Shaping a nanobody against a chromo domain-containing protein

A site built from strands, helices and loops poses a mixed chemical problem: exposed backbone needs hydrogen-bond partners, nonpolar side chains favor burial, and charged groups need water or a counterpart. Here that site belongs to a chromo domain-containing protein from Herpotrichiellaceae, and the binder is a 121-residue nanobody.

Target sequence: MKQKTMQQIIPSNFIDKHKLEDFLSTTNDPSSFKVTRKLDKYHIQYFIVNGKPPRELSWEDVAMLKR

Starting nanobody: QGQLVESGGGLVQPGGSLRLSCADAGDFSIYNVHAWYRQAPGKERELVARIYLDIFFSYADFVKGRFTISRDNAKSTLYLQMNSLKPEDTAMYYCARSPGGSIDDSDYKYWGQGTRVTVSA

The predicted pose of the binder on its target:
């Protein structure tokens, strides 16, 4: 069972989308997030999958993803 | 340390708009997380929106693009622009600050008294 729970918006500059998705997969089920780029931002939609709440990116995570 | 003051609440018709303000006379910095929470009667307090470094945003799903969190650093004021309001948005709205960028609920040690929003015909 999959329910939308929250959306996170972060800058897209200097962050590769595939690296972002790979990182999210280390702490979340792949079906519990969806990344969409809109202009200069990533929009990350999170879902609760099988009752397990997703783990939101921290600012430290975003900093480590930048090159 | 209880230096957060909300304002801008009121009675509005469904579909209407309100802008909430939170004056933070304490440690107002982009390096702190500021957030809006709400609590309807008989319900648990829930996150509405969160802002950090003015470039990281989190929104509860029920917001569905209707609300926007922002800060004016020159005025030490946090805002919540609420559009397309629905009766289910009726609640007390609180602003909160968490030092050092923490988004952990237990780290929100500074809270306002709240401002009431009522959405009804």

None of these binders has been made or tested, so every structure and binding effect is a prediction. Numbering runs sequentially along each chain, without an antibody scheme. All changes are in the binder, and each variant is compared with the running best, initially the starting nanobody.

1. Problem: If the binder carried Tyr52→Phe and Gly101→Glu, would it bind more strongly? Solution: No, predicted binding weakens. In the running best, Tyr52 in CDR2 rests against target Trp59, and the backbone of Gly101 in CDR3 hydrogen-bonds to that same residue. The variant has no reliable pose, so either the lost hydroxyl or the added carboxylate could be responsible.

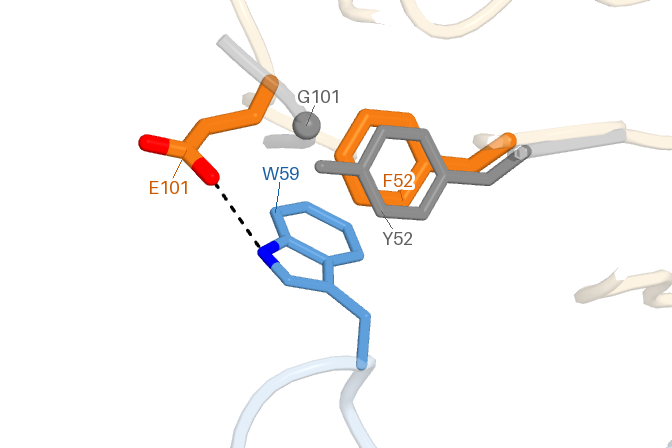
Tyr52→Phe and Gly101→Glu beside target Trp59, with old side chains gray, new ones orange and target residues blue. The close-ups each come from a single predicted structure, whose polar contacts are dashed; the text follows the consensus of the predictions, so the two can differ.

2. Problem: Are Arg50→His and Phe57→Ser expected to increase affinity? Solution: No, a large decrease is expected. Arg50 forms a salt bridge with target Glu56, while Phe57 pairs backbone to backbone with target Ile9. Serine could keep that bond but may support the strand less well. The new contacts are uncertain.

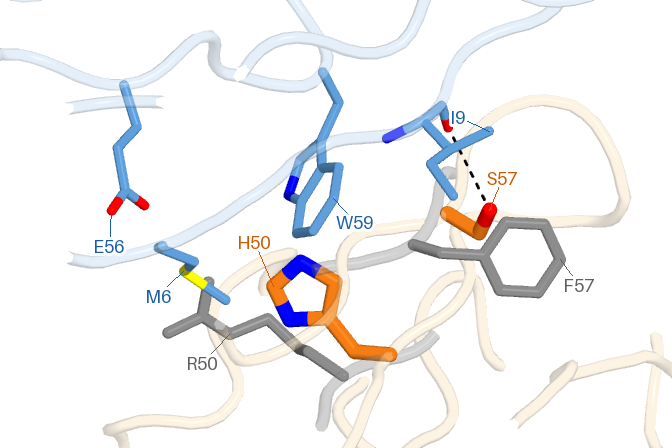
Arg50→His and Phe57→Ser with target Met6, Ile9, Glu56 and Trp59.

3. Problem: Do Ser58→Lys and Gly101→Met cost any binding? Solution: Yes, much of the predicted binding is lost. The original residues hydrogen-bond to target Glu56 and Trp59, respectively. No convincing complex emerges with the replacements, perhaps because long side chains crowd places occupied by small ones.

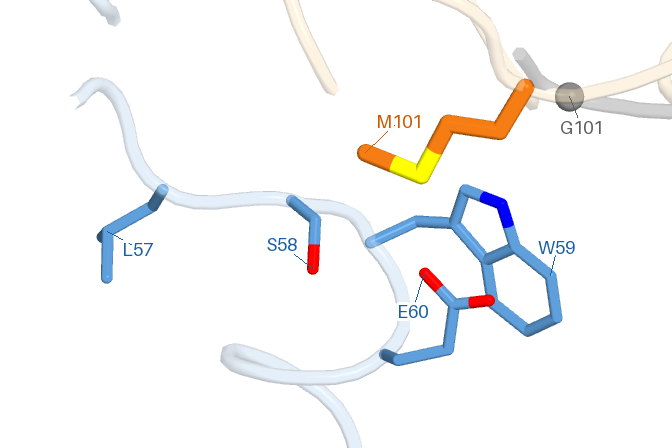
Gly101→Met, overlaid on the earlier pose, near target Leu57, Ser58, Trp59 and Glu60.

4. Problem: Does the Ser58→Arg, Gly100→Val variant weaken or strengthen the association? Solution: It greatly weakens the modelled association. Ser58's hydroxyl bonds to target Glu56, whereas Gly100 has no lasting contact. The variant cannot be placed reliably; arginine may be too bulky, or valine may restrict CDR3.

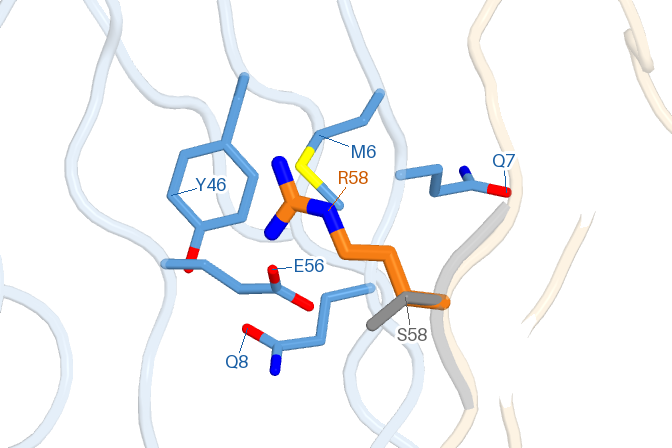
Ser58→Arg, overlaid on the earlier pose, near target Met6, Gln8, Tyr46 and Glu56.

5. Problem: If Phe57→Ser and Gly101→Arg were made, would binding suffer? Solution: Yes, it is predicted to suffer badly. Both original residues bond through their backbones, to target Ile9 and Trp59, and the variant finds no clear binding arrangement. Side chains influence backbone shape, which may explain why such positions are not freely exchangeable.

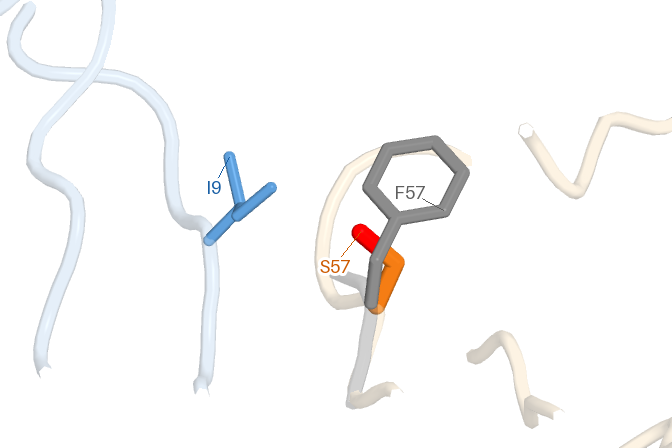
Phe57→Ser beside target Ile9.

6. Problem: With Arg50→Tyr and Tyr52→Phe, would binding get stronger? Solution: No, computed binding is far weaker. The changes remove the charge that pairs with target Glu56 and the hydroxyl of the ring against target Trp59. A rigid ring may fit poorly at position 50, though no dependable pose confirms this.

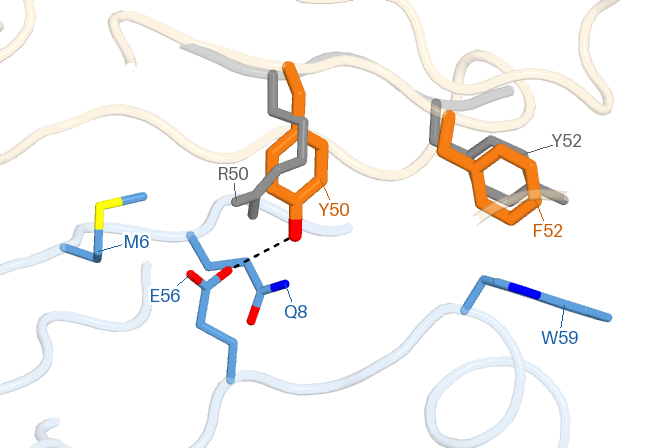
Arg50→Tyr and Tyr52→Phe with target Met6, Gln8, Glu56 and Trp59.

7. Problem: Should Arg50→Trp and Ile103→Lys raise affinity? Solution: No, a steep fall is expected. Both original residues meet target Glu56, Arg50 by charge and Ile103 in CDR3 by packing. Lysine could in principle supply another salt bridge, but the complex is unresolved. Tryptophan's bulk is one possible obstacle.

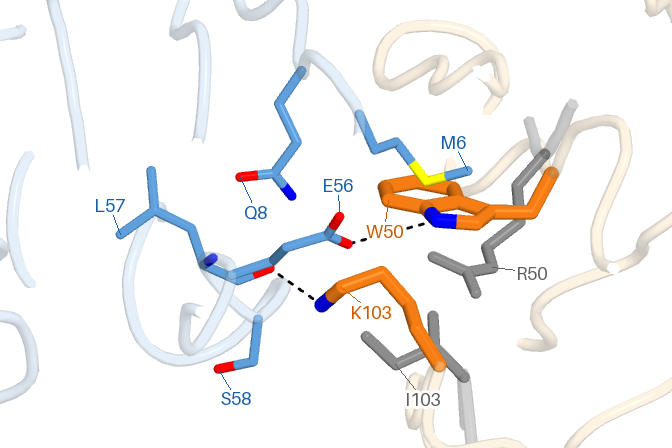
Arg50→Trp and Ile103→Lys with target Met6, Gln8, Glu56 and Leu57.

8. Problem: Is there a binding cost to Phe56→Leu and Ser58→Thr? Solution: No, predicted binding improves. Leu56 keeps the ring's contacts with target Ile10, Trp59 and Val62, giving up Pro11. Thr58 retains the hydrogen bond to target Glu56 and adds packing against Met6, plausibly through its extra methyl group. Both changes enter the running best.

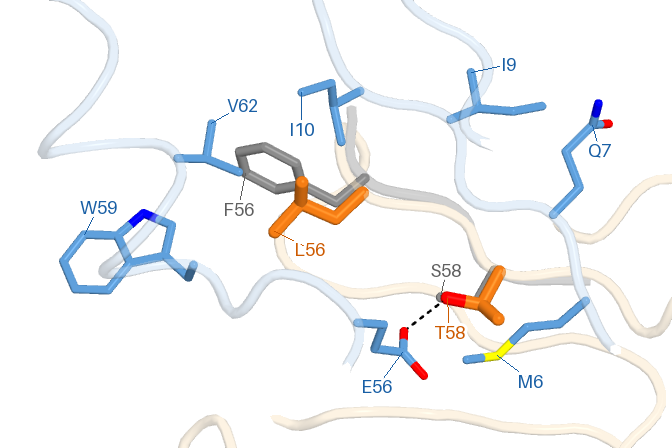
Phe56→Leu and Ser58→Thr with target Met6, Ile10, Glu56, Trp59 and Val62.

9. Problem: Do Tyr52→Leu and Thr58→His weaken or strengthen the association? Solution: They weaken it sharply in the prediction. Tyr52 lies against target Trp59, and Thr58 touches target Met6 and Glu56. The new contacts are unclear, but leucine lacks a flat aromatic face, and histidine may overfill threonine's space.

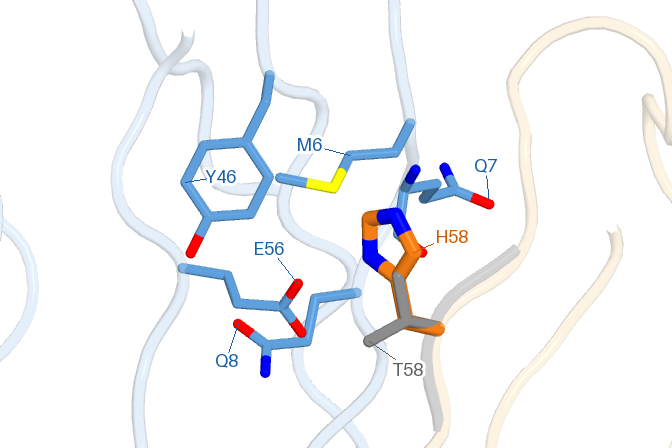
Thr58→His, overlaid on the earlier pose, near target Met6, Gln8 and Glu56.

10. Problem: Would binding suffer with Leu53→Met and Ile55→Tyr? Solution: No, it is predicted to hold about steady. Met53 loses leucine's contact with target Trp59, while Tyr55 keeps target Pro11 and adds Val62. Binder Leu56 also reaches target Gln8. Gains and losses may cancel, and neither change is kept.

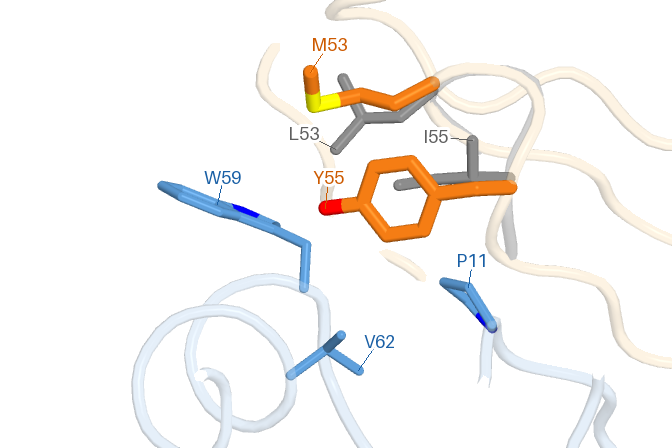
Leu53→Met and Ile55→Tyr with target Pro11, Trp59 and Val62.

11. Problem: If the binder carried Arg50→Ser and Tyr59→Phe, would binding strengthen? Solution: Yes, modelled binding gets stronger. Phe59 preserves the backbone bond to target Gln7 and the packing against Ile9. Ser50 makes no stable contact, and target Glu56 loses both its salt bridge and its bond to binder Thr58. Binder Tyr52 gains target Val62, binder Ile55 trades target Pro11 for Ile10 and Phe14, and binder Leu56 leaves target Trp59. The salt bridge thus appears dispensable, perhaps offset by nonpolar repacking. Both changes are kept.

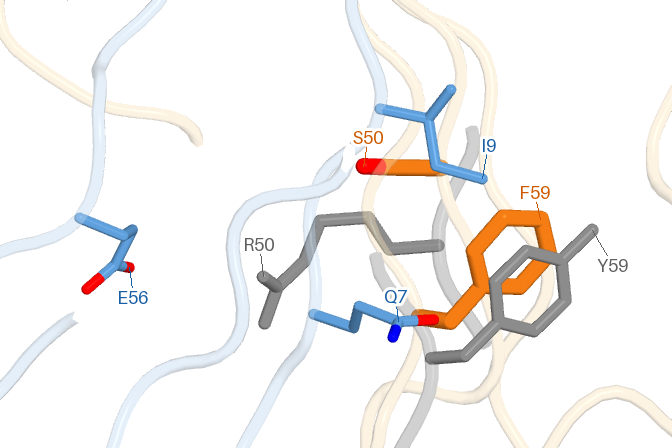
Arg50→Ser and Tyr59→Phe with target Gln7, Ile9 and Glu56.

12. Problem: Are Val33→Phe and Phe57→Trp expected to increase affinity? Solution: Yes, an increase is expected. Trp57 keeps the backbone bond to target Ile9 and adds packing against Ile9, Pro11 and Lys41. In CDR1, Phe33 loses valine's contact with target Trp59. Binder Leu56 gains target Ser58 and Trp59, while the contacts just acquired by binder Tyr52 and Ile55 disappear. The broad indole ring plausibly helps, although its effect is not isolated. Both changes carry forward.

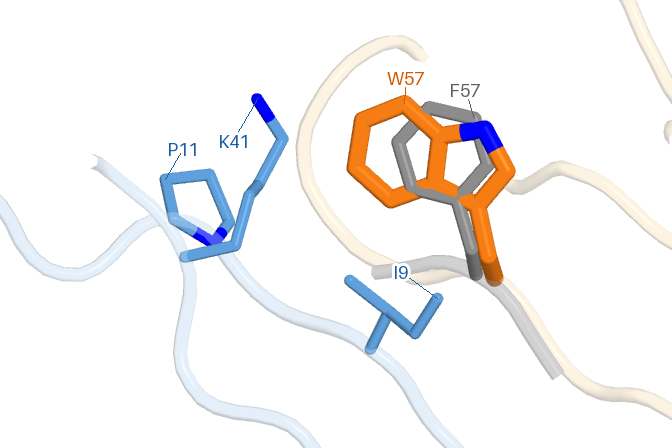
Phe57→Trp with target Ile9, Pro11 and Lys41.

13. Problem: Do Tyr52→Phe and Leu56→Asn cost any binding? Solution: Yes, the predicted loss is large. Tyr52 and Leu56 both lean on target Trp59, and the leucine also touches target Gln8 and Ser58. No trustworthy pose remains. A polar amide may be costly to bury here, though the missing tyrosine hydroxyl could also matter.

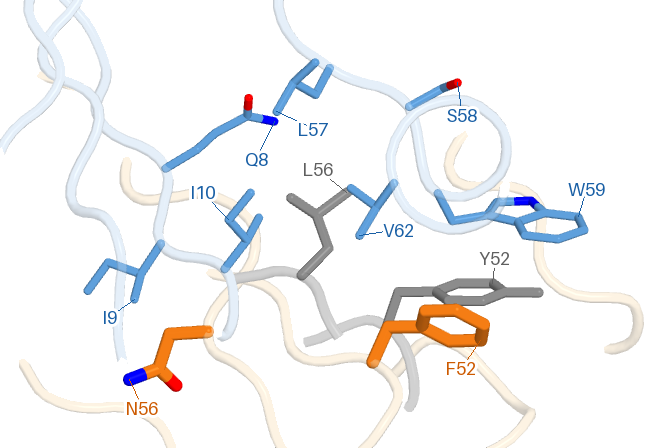
Tyr52→Phe and Leu56→Asn, overlaid on the earlier pose, near target Gln8, Ser58 and Trp59.

14. Problem: Does the Trp57→Asn, Phe59→Gln variant weaken or strengthen the association? Solution: It severely weakens the computed association. Both original rings cover target Ile9 while their backbones pair with the target strand. The variant's placement is uncertain, but two polar amides probably cannot replace that nonpolar cover.

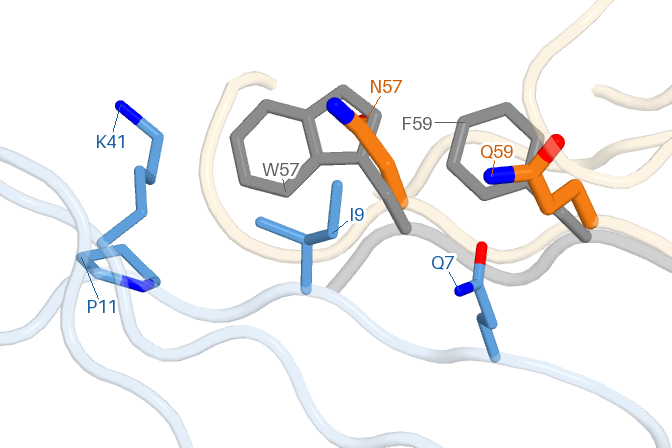
Trp57→Asn and Phe59→Gln, overlaid on the earlier pose, near target Gln7, Ile9, Pro11 and Lys41.

15. Problem: If Ile55→Thr and Gly101→Asp were made, would binding suffer? Solution: Yes, predicted binding declines. Ile55 sits against target Val62, whereas the smaller Thr55 only grazes it and nearby residues. Gly101 brushes target Trp59, and Asp101 has no persistent partner. Reduced nonpolar packing is a plausible contributor.

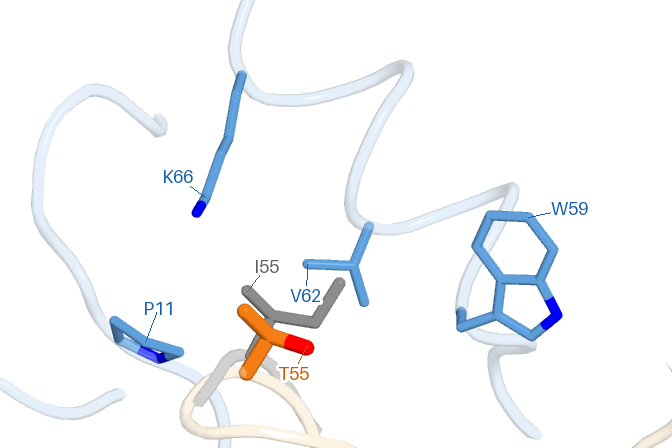
Ile55→Thr with target Pro11, Trp59, Val62 and Lys66.

16. Problem: Would Trp57→Phe and Thr58→Ser make binding stronger? Solution: No, it is predicted to weaken instead. Phe57 still holds target Ile9 but loses Pro11 and Lys41. Thr58 by now both hydrogen-bonds to and packs against target Gln8; serine keeps only the bond. Binder Ile55 also loses target Val62. Since the hydrogen bonds survive, lost packing is the likelier cause.

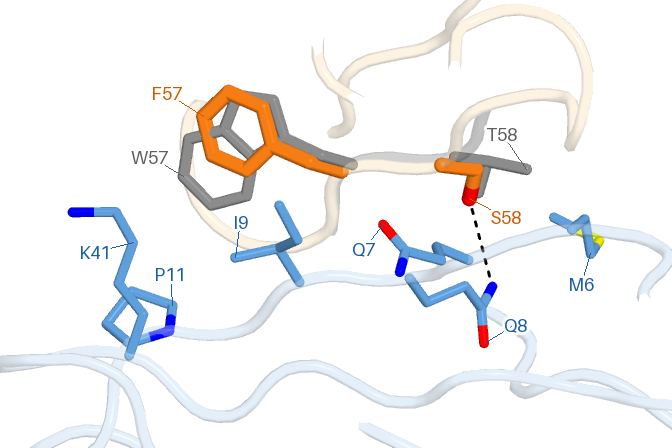
Trp57→Phe and Thr58→Ser with target Gln8, Ile9, Pro11 and Lys41.

17. Problem: Should Asp54→Trp and Thr58→Ser increase affinity? Solution: No, a large decrease is expected. Position 54 only skims target Pro11 with either residue. Ser58 keeps the bond to target Gln8 without threonine's packing, and binder Trp57 gains target Ile10. These modest shifts do not explain so large a loss.

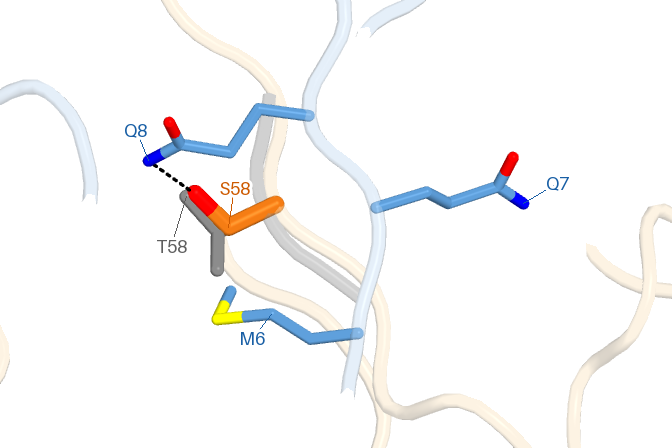
Thr58→Ser with target Met6, Gln7 and Gln8.

18. Problem: Do Asp54→Met and Phe59→Asp carry a binding cost? Solution: Yes, a heavy one is predicted. Asp54 hardly reaches target Pro11, but Phe59 bonds to target Gln7 and covers Ile9. The variant has no settled pose. A carboxylate probably suits that nonpolar neighbor poorly, although losing Asp54 may also contribute.

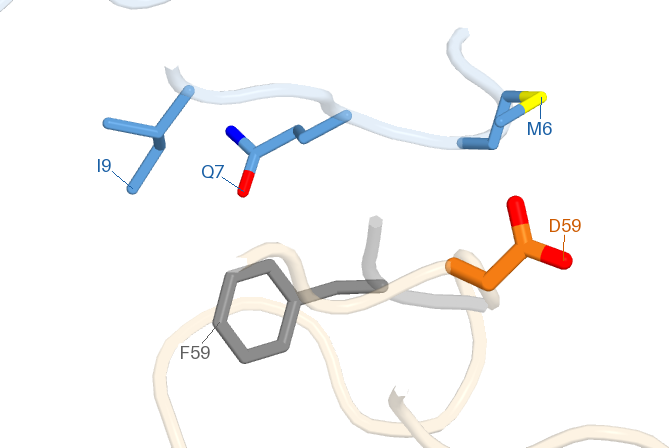
Phe59→Asp, overlaid on the earlier pose, near target Met6, Gln7 and Ile9.

The best design overall is variant 12, predicted to bind far better than the start. It carries Val33→Phe, Arg50→Ser, Phe56→Leu, Phe57→Trp, Ser58→Thr and Tyr59→Phe.

Final nanobody: QGQLVESGGGLVQPGGSLRLSCADAGDFSIYNFHAWYRQAPGKERELVASIYLDILWTFADFVKGRFTISRDNAKSTLYLQMNSLKPEDTAMYYCARSPGGSIDDSDYKYWGQGTRVTVSA

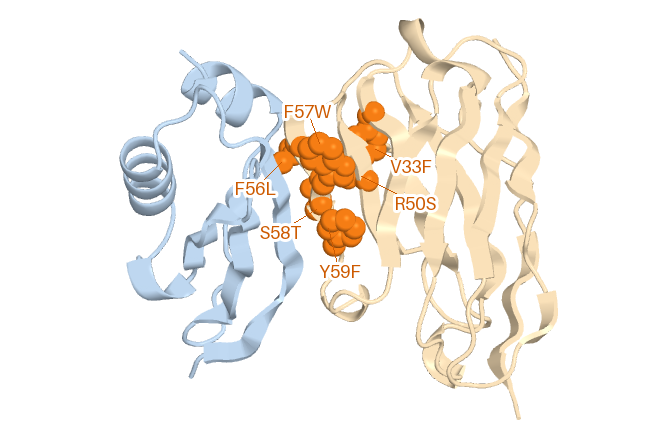
The final complex, with the target pale blue, the binder pale orange and side chains that differ from the start as orange spheres.

The predictions favor a binder whose CDR2 pairs with the target strand and covers it with nonpolar side chains. Binder positions 57 and 59 supply the backbone bonds to target Ile9 and Gln7 and do best with aromatic rings, here tryptophan and phenylalanine. Between them, threonine offers compact packing and a hydroxyl for target Gln8. Binder Tyr52, Ile55 and Leu56 cover the helical patch at target Trp59 and Val62, while the binder's framework Asp61 rests against target Thr5. Position 50 can be small and needs no salt bridge.

Because the changes come in pairs, the cautions are inferences. The predictions disfavor polar replacements at binder positions 55, 56, 57 and 59, large residues at 58, rings at 50, and replacing binder Tyr52, Asp54 or Gly101.